The target is a bacterial Mrr-like N-terminal domain from a restriction system protein: MSAGESYTESVLAVVAERGLEVVSLADLYEWVYKRREGLGLIAASDLQAQTGTKSLRWKHRVRSALWHLRRTGRAVKIGRAKYRFLL

The starting design is a 90-residue minibinder: RRRRRRLDAIFDRVMDEYYGTYDDGMVWPIFVRVAREEGLSLEEALEVLRRLRRARREEAEDDPDIEDEESDADLRARALAEFERILAAQ

The site is largely basic. The binder's first helix lies against target His60, Arg63, Ser64, Trp67 and Arg71, and the following loop runs alongside target Thr51. The binder's third helix and the loop after it present acidic side chains to target Arg63, Arg70, Lys77 and Arg80. Every structure and effect on binding described here is computed rather than measured. Each variant is compared with the reference, the best design so far, and substituted residues always belong to the binder.

The first variant combines Y19F and D62G. Tyr19, in the first helix, lies against target His60, Arg63, Ser64 and Trp67, while Asp62, in the third, forms a salt bridge with target Lys77 and hydrogen bonds to Tyr29, Ala81 and Tyr83. Predicted affinity falls sharply, and no reliable pose emerges. Phenylalanine keeps the ring whereas glycine removes a whole side chain, so D62G is the likelier cause.

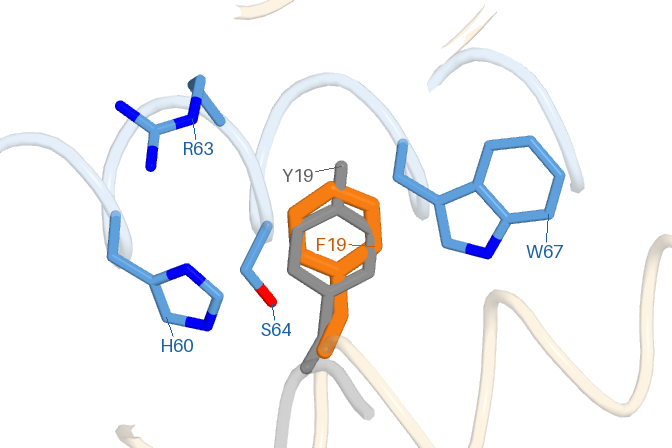
Y19F beside target His60, Arg63, Ser64 and Trp67, with the old side chain gray, the new one orange and target residues blue. Only one of the repeated predictions is pictured each time, with dashes for its possible hydrogen bonds; the discussion ignores those that don't recur across predictions.

R5E changes a first-helix arginine with no lasting target contact, and D24N a loop aspartate that pairs its backbone with target Thr51 and rests on Thr53. This variant scores far above the start and becomes the reference. Asn24 keeps the same contacts and Glu5 adds none, so the contacts do not explain the gain.

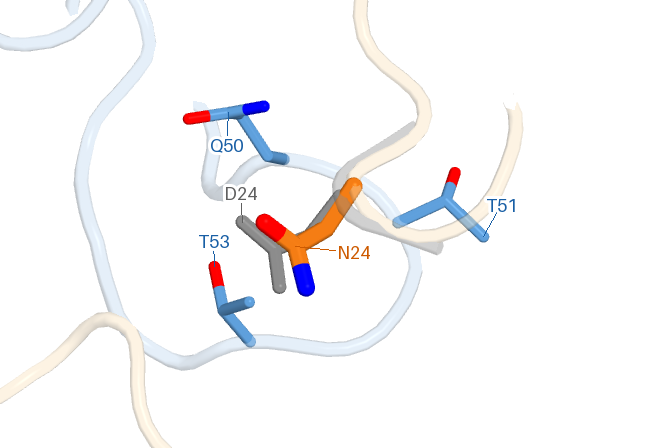
D24N near target Gln50, Thr51 and Thr53.

Next come Y22L, E59M and I66Y. Loop residue Tyr22 packs against target Arg57, His60 and Arg61, while Glu59 in the third helix forms a salt bridge with target Arg63, which loop residue Ile66 also touches. The result is a large predicted loss. Leu22 keeps its backbone bond to target Thr51 but packs only against Arg57, and Met59 and Tyr66 merely graze the target. Losing both an aromatic surface and a charge pair probably contributes.

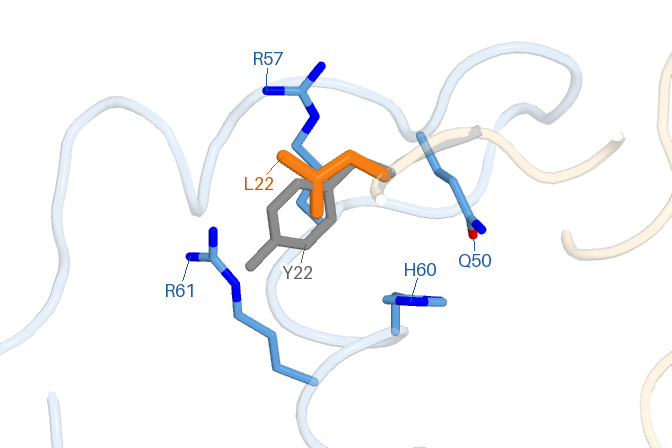
Y22L with target Gln50, Arg57, His60 and Arg61.

F11Y alters a first-helix residue that brushes target Trp67. It comes with D65F, where the loop aspartate lies on target Lys54 and Ser55 and bonds to the Lys54 backbone, and I66L, beside target Arg63. Together they are predicted to destabilize the complex substantially. Tyr11 stays marginal and Leu66 adds contacts, but Phe65 loses the backbone bond, suggesting that a bulky ring suits this polar loop poorly.

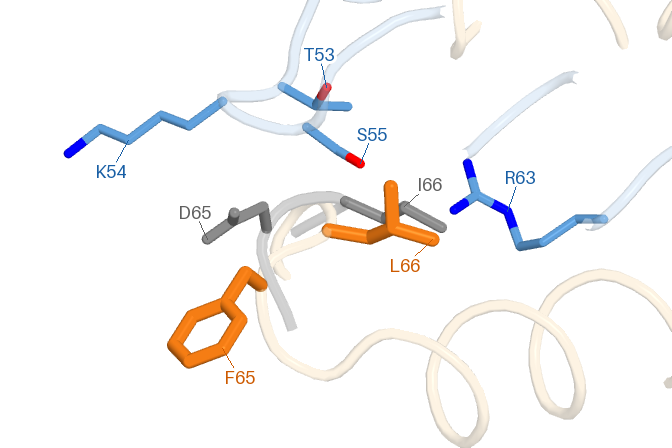
D65F and I66L with target Thr53, Lys54, Ser55 and Arg63.

E61D shortens a third-helix glutamate resting on target Arg80, and A73E changes a fourth-helix position without steady contact. The variant scores level with the reference and is not kept. Asp61 hardly reaches Arg80 and Glu73 finds no partner, so that packing appears dispensable.

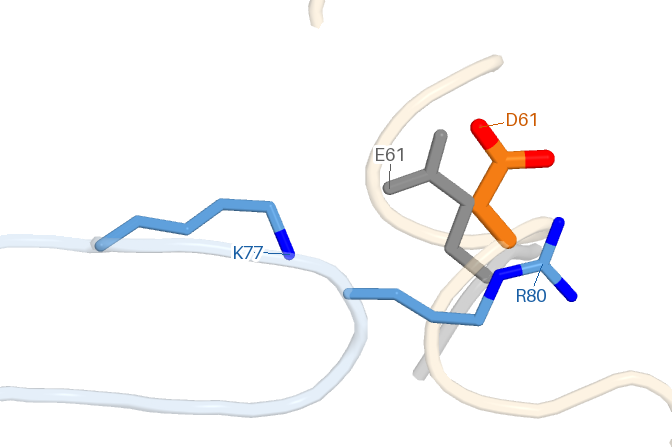
E61D near target Lys77 and Arg80.

Y19R replaces the ring lying between target His60 and Trp67, and E59K reverses the charge paired with target Arg63. The variant is far inferior by the score, with no dependable pose. Both substitutions bring positive charge toward Arg63, making repulsion a plausible cause.

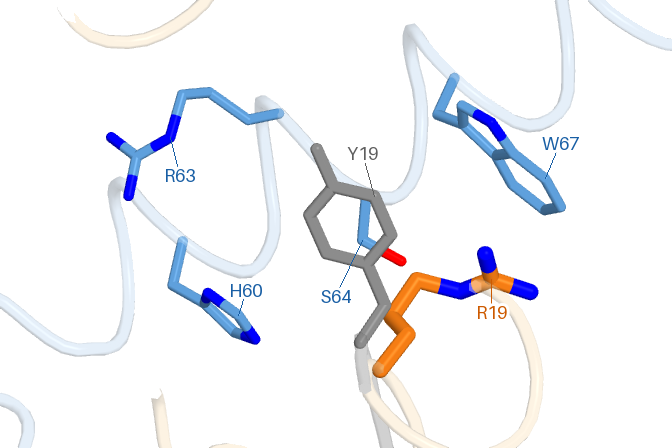
Y19R, laid onto the earlier design's pose, with target His60, Arg63, Ser64 and Trp67.

D62V replaces the aspartate bonded to target Lys77, Ala81 and Tyr83, and D68Y a loop residue with no regular partner. Predicted affinity falls. Val62 packs against target Leu25 and Ala81, and Tyr68 reaches target Thr53, but this added packing apparently cannot replace the carboxylate's salt bridge and hydrogen bonds.

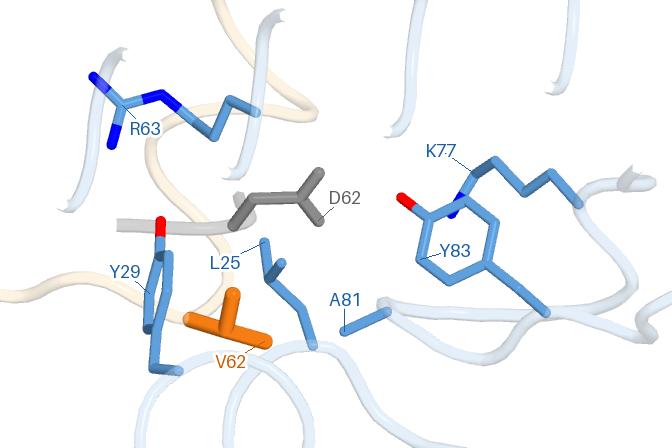
D62V with target Leu25, Tyr29, Arg63, Lys77, Ala81 and Tyr83.

Another variant combines Y18Q, D62M and D63T. Tyr18 in the first helix rests on target His60, Asp62 pairs with target Lys77, and loop residue Asp63 bonds to target Ser55 and Arg63. The predicted loss is large, and the binder cannot be placed with confidence. Removing two adjacent acids from a basic surface is a likely reason, although the lost ring may also matter.

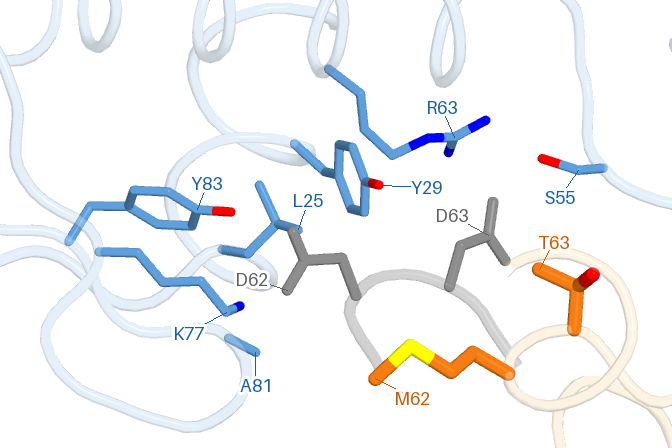
D62M and D63T, laid onto the earlier design's pose, with target residues including Ser55, Arg63 and Lys77.

Y19F returns, now with D16E and R51I. Tyr19 spans target His60 to Trp67, nearby Asp16 only grazes Trp67, and Arg51 in the third helix has no steady contact. The score is essentially unchanged, and the reference stays. Phe19 reproduces the tyrosine's contacts, and Glu16 packs against Trp67. The hydroxyl therefore seems unnecessary, which points again to D62G in the first variant.

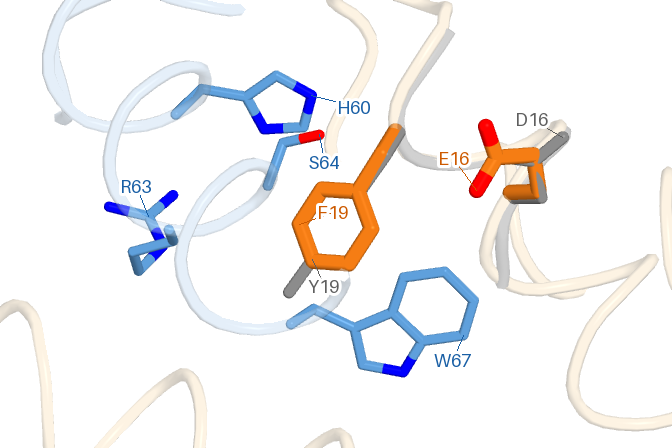
Y19F and D16E with target His60, Arg63, Ser64 and Trp67.

D23E lengthens a loop residue resting on target Thr51, while E59R and D63S replace both acids paired with target Arg63. This variant scores far below the reference, and the pose shifts. Glu23 now reaches target Tyr7, Thr8 and Arg61, Arg59 lies on target Ser64 and Trp67, and Ser63 only packs against Arg63. The lost salt bridges may have held the original orientation.

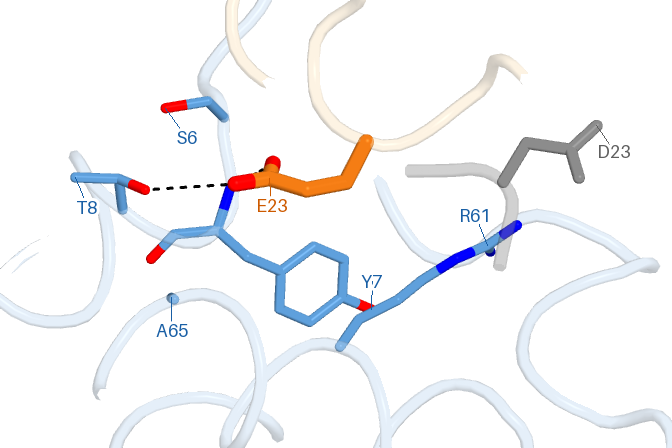
D23E, with the old binder laid onto the new pose, near target Ser6, Tyr7, Thr8, Arg61 and Ala65.

D16N, D23E and E59Q change residues that respectively brush target Trp67, rest on Thr51 and pair with Arg63. Predicted affinity falls steeply. Asn16 gains a hydrogen bond to Trp67 and Glu23 a backbone bond to Thr51, but Gln59 has no stable contact, and binder Tyr19 and Thr21 lose their backbone bonds to target His60. Since glutamine is about the size of glutamate, charge appears to matter at position 59.

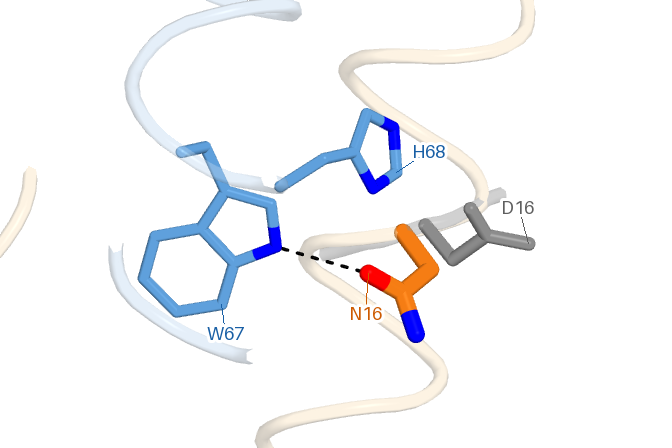
D16N near target Trp67 and His68.

R1S and R50E replace arginines without steady contacts, at the N-terminus and in the third helix. With them comes E58K, at a third-helix glutamate that forms a salt bridge with target Arg70 and touches Lys77. The variant is superior by the score and becomes the reference, carrying all three forward. Lys58 gives up the salt bridge and only skims Lys77, while binder Asp63 gains a hydrogen bond to target Tyr29. The contacts offer no clear explanation, but the Arg70 bridge seems expendable.

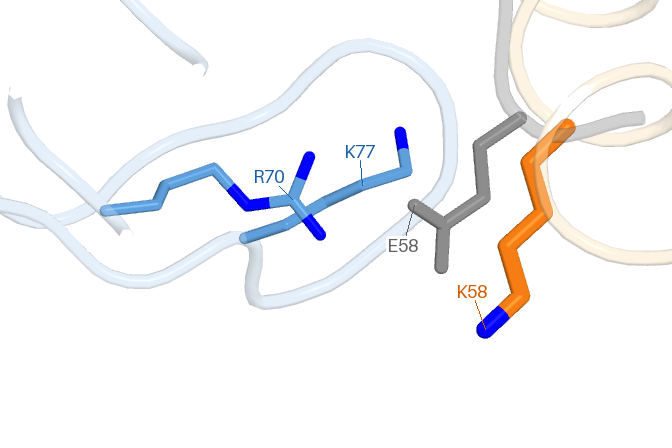
E58K near target Arg70 and Lys77.

Y19W enlarges the ring between target His60 and Trp67, and E61Y changes a residue now barely reaching target Arg80. The pair is predicted to destabilize the complex strongly. Trp19 keeps the tyrosine's contacts and Tyr61 makes a backbone hydrogen bond with Arg80, yet binder Phe11 and Asp12 lose touch with Trp67. The larger indole may push the first helix away.

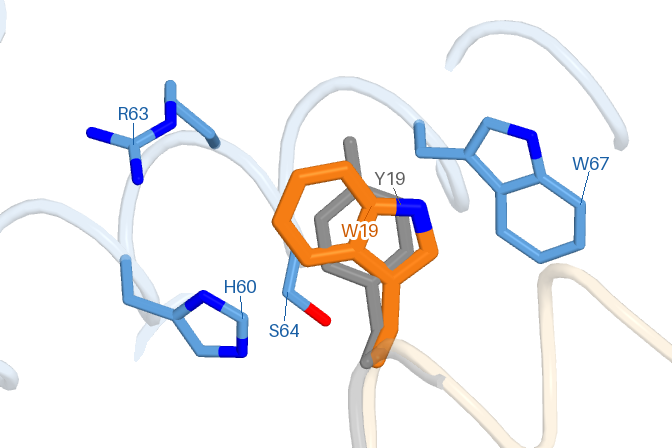
Y19W with target His60, Arg63, Ser64 and Trp67.

D12Q and M15E change first-helix residues that both lie on target Trp67, with Asp12 also forming a salt bridge to target Arg71. A large predicted loss follows. Both new side chains still touch Trp67, but the salt bridge disappears, as do the backbone bonds from binder Tyr19 and Thr21 to target His60. A carboxylate probably also suits the indole less well than methionine does.

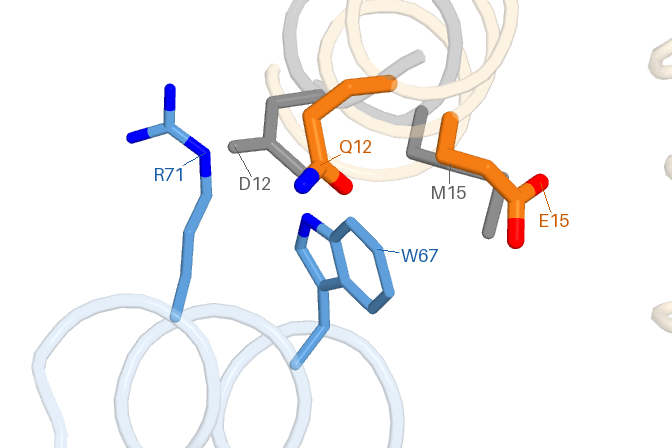
D12Q and M15E with target Trp67 and Arg71.

E61V and D62L replace the glutamate grazing target Arg80 and the aspartate bonded to target Lys77 and Ala81. The variant scores far below the reference. Val61 makes no lasting contact, and Leu62 packs against target Leu25 and Ala81 without polar bonds. As with valine earlier, hydrophobic contact seems a poor exchange for the acid at position 62.

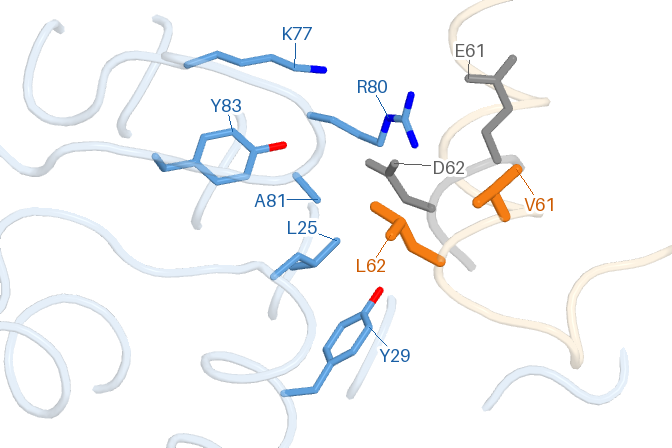
D62L and E61V with target residues including Leu25, Lys77, Arg80 and Ala81.

D12W replaces the acid that rests on target Trp67 and pairs with Arg71, and G20Q a first-helix glycine without steady contact. Predicted affinity falls. Trp12 packs against both target residues but cannot form the salt bridge, and binder Tyr22 loses hydrogen bonds to target Thr51 and Arg61. Gln20 finds no partner, though it could disturb the turn into that loop.

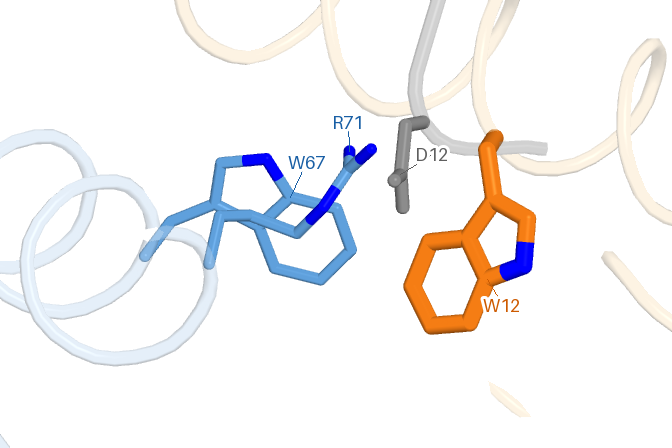
D12W with target Trp67 and Arg71.

G20Q is also paired with D63Q, whose original aspartate bonds to target Tyr29, Ser55 and Arg63. This variant is inferior by the score. Gln63 keeps the Tyr29 hydrogen bond but loses the Ser55 bond and the salt bridge, and binder Asp65 loses contacts with target Lys54 and Ser55. The short acid may help position this loop.

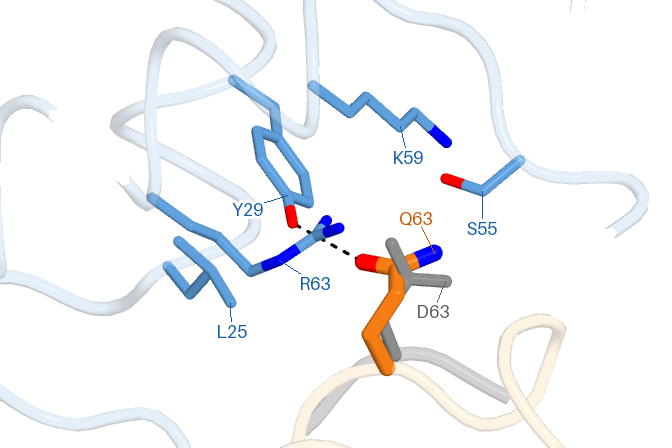
D63Q with target Leu25, Tyr29, Ser55, Lys59 and Arg63.

D12Y and D63Q together replace the acids paired with target Arg71 and Arg63. The outcome is a predicted loss. Tyr12 packs against target Trp67 and Arg71, and Gln63 hydrogen bonds to Arg63, but both salt bridges are gone and binder Asp65 again loosens from target Lys54 and Ser55. Neutral contacts seem unable to stand in for these charge pairs.

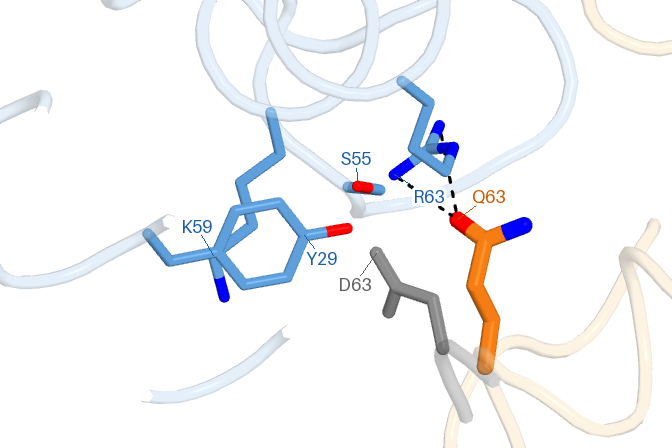
D63Q with target Tyr29, Ser55, Lys59 and Arg63.

The best design overall carries R1S, R5E, D24N, R50E and E58K, and scores far above the start with a confidently modelled interface: SRRRERLDAIFDRVMDEYYGTYDNGMVWPIFVRVAREEGLSLEEALEVLERLRRARRKEAEDDPDIEDEESDADLRARALAEFERILAAQ

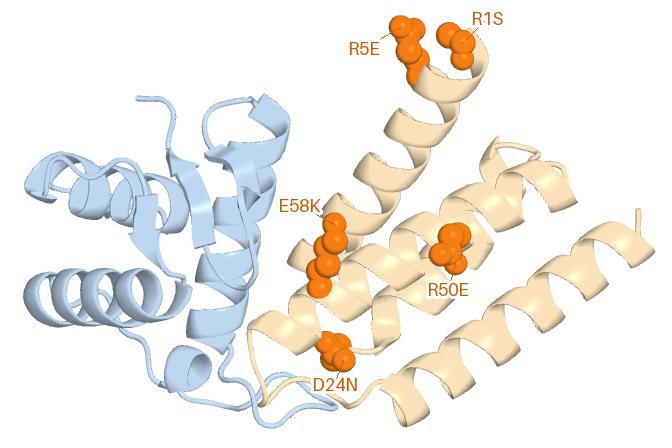
The final complex, with the target pale blue, the binder pale orange and side chains that differ from the start as orange spheres.

The predictions favor acidic residues at four binder positions: Asp12 against target Arg71, Glu59 and Asp63 against target Arg63, and Asp62 against target Lys77. Every variant replacing any of these scores lower, although each substitution came with others. The modelled interface also rests on tyrosine or phenylalanine at binder position 19, between target His60 and Trp67, with Met15 on Trp67 and Tyr22 against target Arg57 and Arg61. Binder Tyr22, Asn24 and Asp65 add backbone bonds to the target loop from Thr51 to Ser55.

The predictions argue against hydrophobic replacements for those acids, positive charge facing target Arg63, tryptophan at position 19 and a bulky ring at 65. Binder positions 16, 58 and 61 appear more tolerant. Both predicted gains include replacing arginines outside the interface, so less positive charge on the binder may suit this basic target, though no variant isolates that effect.